Researcher: The target is a BrnT family toxin from Pseudomonadota.

Target sequence: MSDGIELEWNEDKRQATLADRGLDFADVALIDWDAALTLEDTRRPYPETRYITVAPIRDRLCVVAWCWRGDVLRVISLRKANAREERKYG

Starting minibinder: QLIFKLLGAEDLRELKRKARQFAAYINEGAEDDEDDEETRISVESMLRDFEKNPEAVRQFRGFYEEFVAKPLRRAQQ

Modeller: Every structure and effect here is a computed prediction, not a measurement.

Researcher: Is binding impaired by the binder mutations Ser45Asn and Asp49Thr?

Modeller: No, it's predicted to be preserved. Ser45 hydrogen-bonds to target Thr42, and Asn45 bonds to both Thr42 and neighbouring Asp41. Thr49 gives up a hydrogen bond to the backbone of target Glu40, but escapes its like charge and rests against target Leu39. These trades may cancel. The starting design remains the current lead.

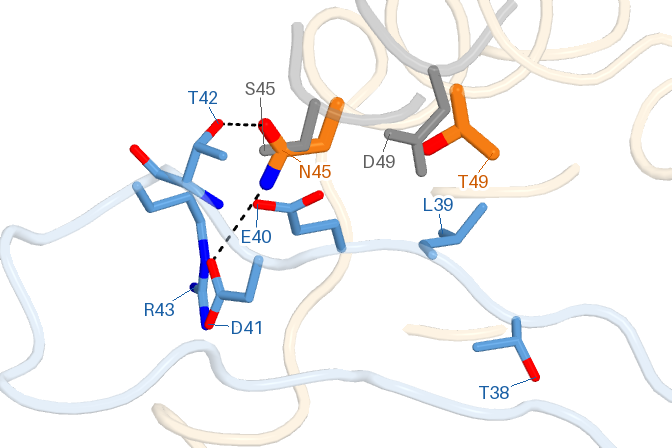
Ser45Asn and Asp49Thr near target Leu39, Glu40 and Thr42, with old side chains gray, new ones orange and target residues blue. These views use one predicted model apiece and draw its polar contacts as dashes; the description keeps to bonds found in a majority of the models.

Researcher: Can I order Gly29Leu with Lys52Asn without worrying about losing binding?

Modeller: Yes, predicted binding holds steady, and the current lead stays. Leu29 keeps glycine's backbone hydrogen bond with target Ala81 and adds packing along target Lys80 to Ala83. Asn52 loses lysine's salt bridge to target Glu40. Either the packing offsets that loss, or neither matters much.

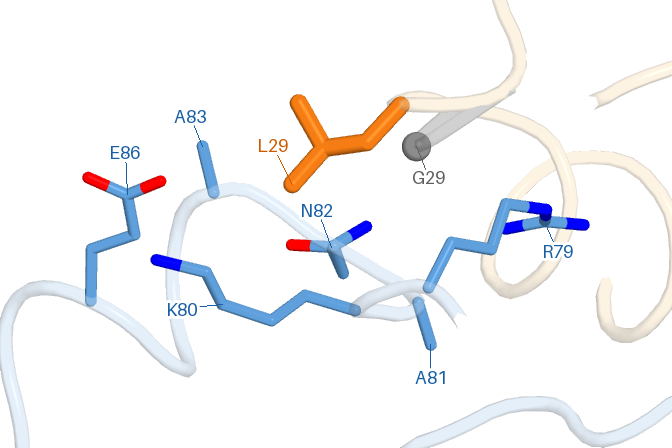
Gly29Leu beside target Lys80, Ala81, Asn82 and Ala83.

Researcher: Describe the binding consequence of Gln59Arg with Phe63Ile.

Modeller: None, as modelled, so neither is kept. Gln59 only grazes target Leu37, whereas Arg59 lies along target Asp34 to Ala36 and hydrogen-bonds to the backbone there. The smaller Ile63 loses target Val54 but still covers Ala36, Leu37 and Leu61, perhaps enough of this hydrophobic patch.

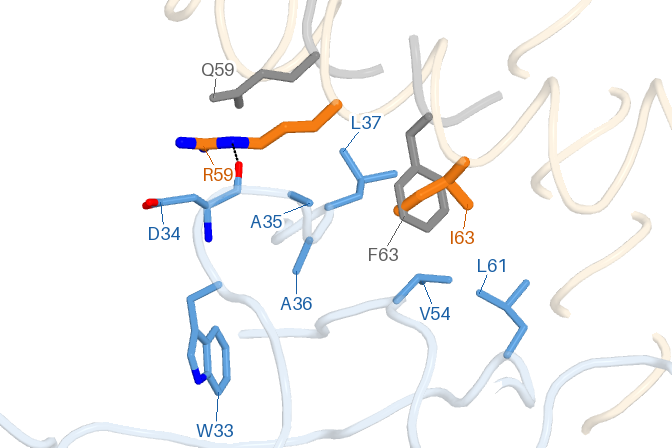
Phe63Ile and Gln59Arg near target Asp34, Leu37, Val54 and Leu61.

Researcher: Is binding enhanced by Asp36Glu with Phe63Met?

Modeller: No, it's predicted to be diminished, and the current lead stands. Glu36 keeps the salt bridge to target Arg21 but stops touching Arg79. Of the four target residues under Phe63, methionine retains only Val54, and binder Ser45 also loses its bonds to target Thr42. A flexible chain may cover the patch less well than a ring, though either mutation could be responsible.

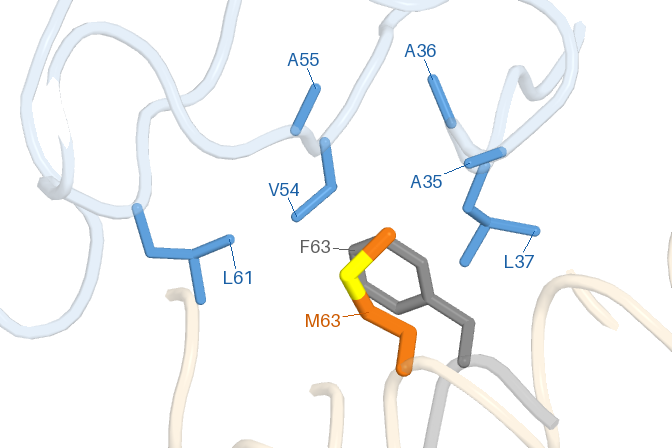
Phe63Met among target Ala36, Leu37, Val54 and Leu61.

Researcher: Where does the Ile26Met, Met46Tyr mutant land relative to the current lead?

Modeller: Far below it in predicted binding. Ile26 sits against target Val54 and Ala81, while Met26 shifts to Leu61. Tyr46 keeps target Leu39 and adds Leu37, but binder Ile41 leaves target Leu39 and Ile52 for Val63. The new shapes seem to disturb the hydrophobic packing.

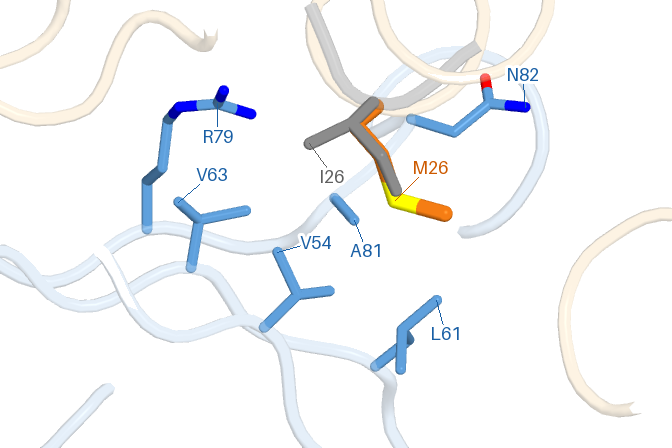
Ile26Met near target Val54, Leu61 and Ala81.

Researcher: Does the Glu37Gln, Thr39Trp mutant retain less affinity than the current lead?

Modeller: Yes, it's expected to retain far less. Neutral Gln37 loses the salt bridge and backbone hydrogen bond to target Arg43. Thr39 nestles against target Val63, Ala65, Ser77 and Arg79, bonding to Arg79 through both backbone and side chain. Tryptophan still packs there but loses those bonds, plausibly because it is too bulky. Both mutations may contribute.

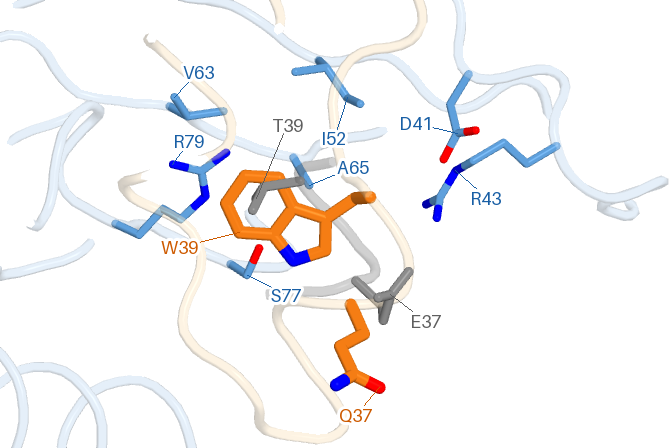
Thr39Trp and Glu37Gln near target Arg43, Val63, Ala65 and Arg79.

Researcher: Is binding impaired by Glu38Asp with Phe67Tyr?

Modeller: No, it's preserved in the prediction, leaving the current lead in place. The shorter Asp38 keeps the salt bridge to target Arg50, loses the one to Lys13 and gains a backbone hydrogen bond to Arg43. Tyr67 lies on target Pro56 and Leu61 as phenylalanine does. Keeping the charge and the ring apparently suffices.

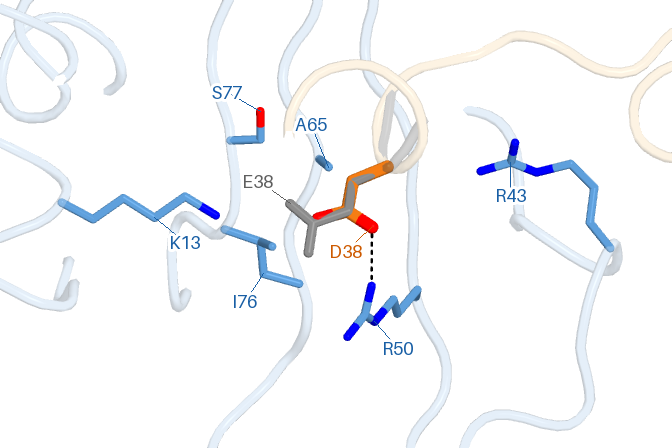
Glu38Asp near target Lys13, Arg43 and Arg50.

Researcher: Can I order Asn27Glu with Glu28Asp without risking binding?

Modeller: Yes, binding is expected to hold steady. Asn27 hardly reaches the target, whereas Glu27 forms a salt bridge with target Arg79. Asp28 trades contact with target Asn82 for backbone bonds to Ala83 and Arg84 and a salt bridge to Arg84. The new pairs bring no clear gain, perhaps because water competes for them, so neither mutation is kept.

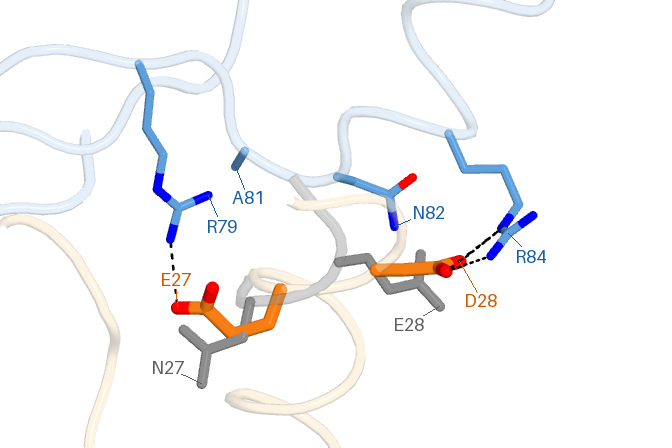
Glu28Asp and Asn27Glu near target Arg79, Asn82 and Arg84.

Researcher: What is the binding consequence of Glu28Gln with Ala56Leu?

Modeller: Improvement, as predicted. Residue 28 loses its charge and moves from target Asn82 to Arg84. Ala56 has no lasting target contact, but the longer Leu56 reaches target Leu39, which binder Met46 releases. Leucine may cover that nonpolar spot better, although the credit cannot be divided. Both mutations enter the current lead.

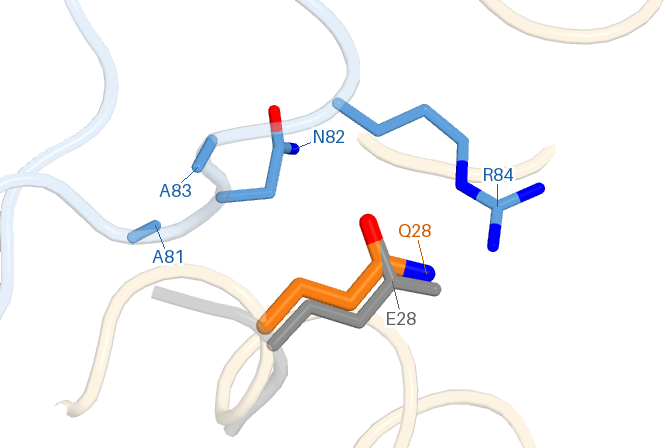
Glu28Gln beside target Asn82 and Arg84.

Researcher: Is binding enhanced by adding Thr39Tyr and Asp49Arg?

Modeller: No, predicted binding is greatly diminished. Tyr39 touches target Ala65 and Arg79 but lacks threonine's hydrogen bonds, and binder Gly29 loses its backbone bond to target Ala81. Arg49 bonds to the backbone of target Thr38 instead of Glu40. Again, a large ring at binder position 39 may crowd the site.

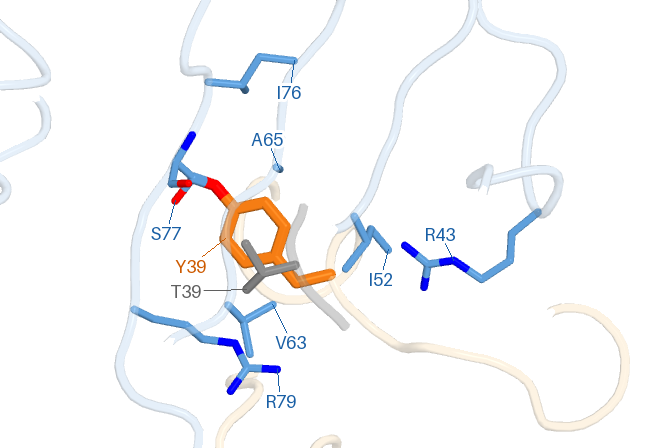
Thr39Tyr against target Val63, Ala65, Ser77 and Arg79.

Researcher: Where does Glu31Arg with Asp35Glu land relative to the current lead?

Modeller: Above it in predicted binding, so both are carried forward. Asp35 has a salt bridge to target Lys13 and a backbone bond to Ser77; the longer Glu35 instead leans on Lys13 and hydrogen-bonds to target Thr17. Glu31 makes no consistent contact, and Arg31 sits near target Arg21, where repulsion would be expected. The contacts don't clearly explain the gain.

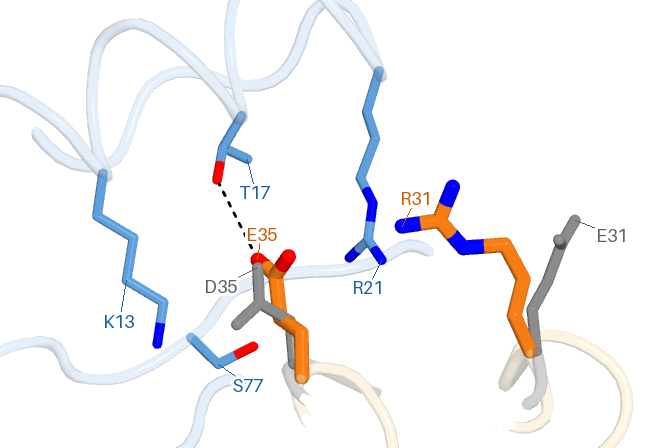
Asp35Glu and Glu31Arg near target Lys13, Thr17 and Arg21.

Researcher: Does the Phe22Arg, Arg48Asn mutant retain less affinity than the current lead?

Modeller: Yes, far less, as computed. Phe22 covers target Leu37 and Val54, a nonpolar surface ill suited to a charge, and Arg22 finds no stable contact. In the current lead, Arg48 hydrogen-bonds to target Thr42, which the shorter Asn48 only brushes. Either loss could matter.

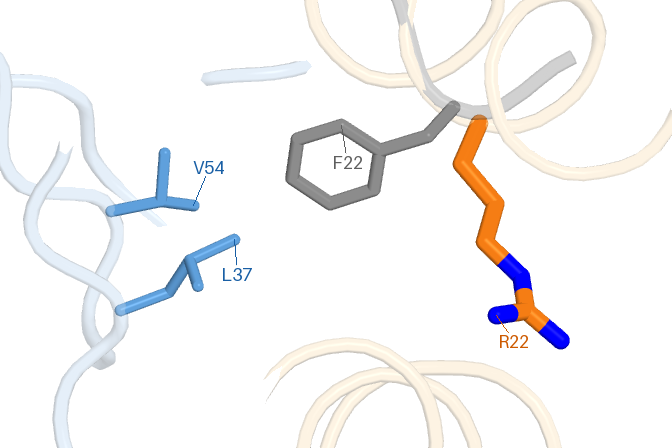
Phe22Arg beside target Leu37 and Val54.

Researcher: Is binding impaired by Thr39Met with Leu56Tyr?

Modeller: Yes, it's predicted to be severely impaired. The mutant cannot be placed reliably on the target, so its contacts are unknown. Methionine lacks the hydroxyl that Thr39 offers target Arg79, which is one possible cause. Leu56 only skims target Leu37 to Leu39 in the current lead, but tyrosine there could also interfere.

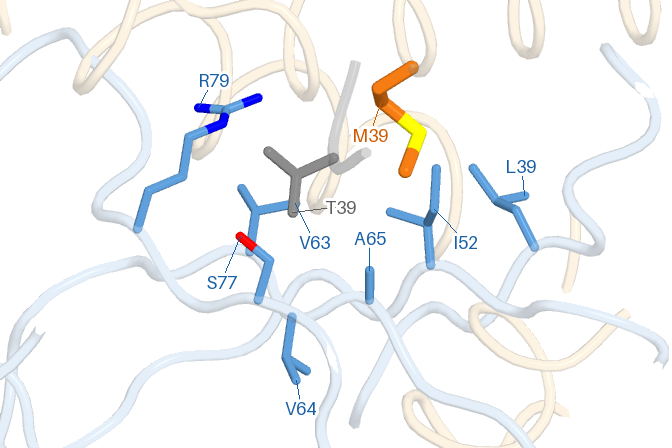
Thr39Met laid onto the earlier design's pose, near target Val63, Ala65 and Arg79.

Researcher: Can I order Ala30Leu with Arg40Glu without worrying about losing binding?

Modeller: Yes, modelled binding holds steady, and the current lead stays. Leu30 touches target Arg79 just as alanine does. Arg40 makes little contact, while Glu40 forms a salt bridge with target Arg43. Binder Glu37 loses its own bridge to that arginine, so one acid may simply replace another.

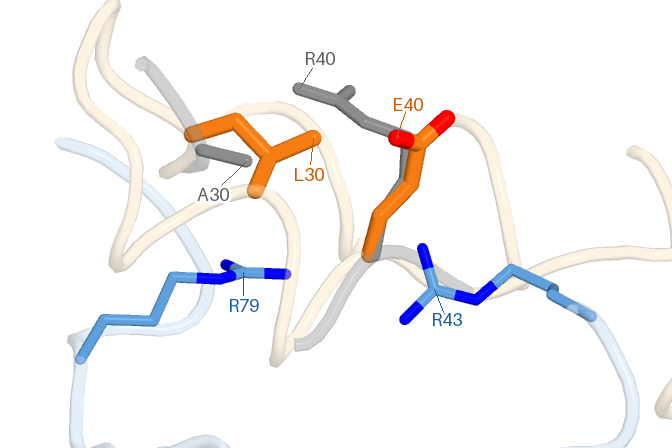
Arg40Glu and Ala30Leu near target Arg43 and Arg79.

Researcher: Briefly, what is the binding consequence of Asp36Glu with Phe63Met, now on the current lead?

Modeller: A steep predicted decline. This time Glu36 keeps both target Arg21 and Arg79, and Met63 loses only target Leu61, while binder Glu35 loses its bond to target Thr17. Leu61 is released both times this pair appears, yet retained by the tolerated Ile63. That suggests covering it matters, although Glu36 cannot be cleared.

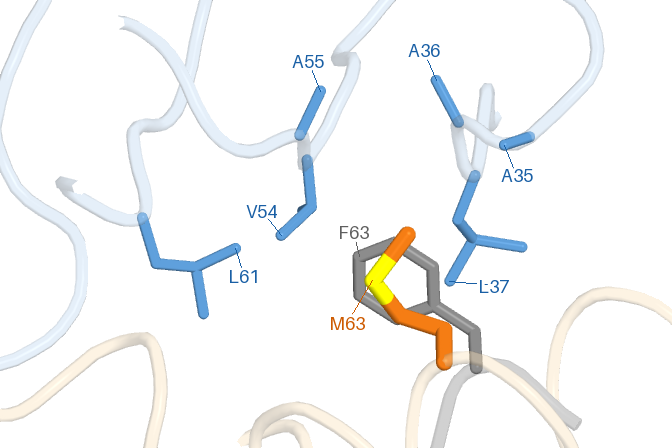
Phe63Met near target Ala36, Leu37, Val54 and Leu61.

Researcher: Is binding enhanced by Thr39Asp with Arg48Thr?

Modeller: No, it's expected to be diminished. Asp39 gains salt bridges to target Arg21 and Arg79 and a hydrogen bond to Ser77, but leaves the nonpolar Val63 and Ala65. Thr48 loses arginine's bonds to target Thr42. The added charge pairing apparently cannot repay those losses.

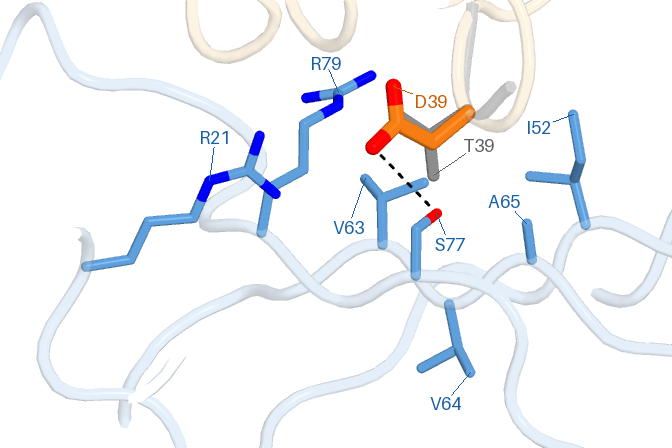
Thr39Asp among target Arg21, Val63, Ala65, Ser77 and Arg79.

Researcher: Which design is best overall?

Modeller: The one carrying Glu28Gln, Glu31Arg, Asp35Glu and Ala56Leu. It is predicted to bind better than the start, with a confidently modelled interface.

Final sequence: QLIFKLLGAEDLRELKRKARQFAAYINQGARDDEEDEETRISVESMLRDFEKNPELVRQFRGFYEEFVAKPLRRAQQ

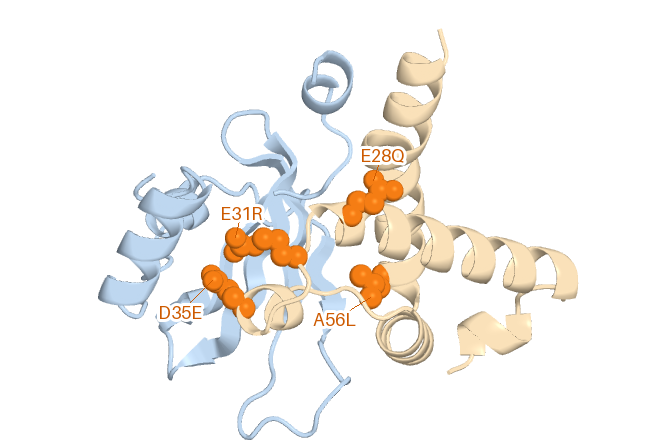
The final complex, with the target pale blue, the binder pale orange and side chains that differ from the start as orange spheres.

Researcher: What does this target want from a binder?

Modeller: The mutations come in pairs, so lessons about single positions are inferences. The predictions favor hydrophobic cover over target Leu37, Val54, Pro56 and Leu61, supplied by binder Phe22, Ile26, Phe60, Phe63 and Phe67, with binder Ile41 and Met46 on target Leu39. Isoleucine at 63 and tyrosine at 67 appear tolerated.

They also favor acids at binder positions 36 to 38, facing target Arg21, Arg43, Lys13 and Arg50, and hydrogen bonds from binder positions 45 and 48 to target Thr42. Binder position 39 seems to need threonine, which is small and combines nonpolar packing with a hydroxyl for target Arg79. Around this core, Gln28 with Leu56 and Arg31 with Glu35 are favored as pairs.

The predictions disfavor mutants that replace binder Thr39, put arginine at 22 or shorten Arg48, as well as Met26 with Tyr46 and Glu36 with Met63. Extra salt bridges bring no dependable predicted gain, so avoid trading close hydrophobic packing for them.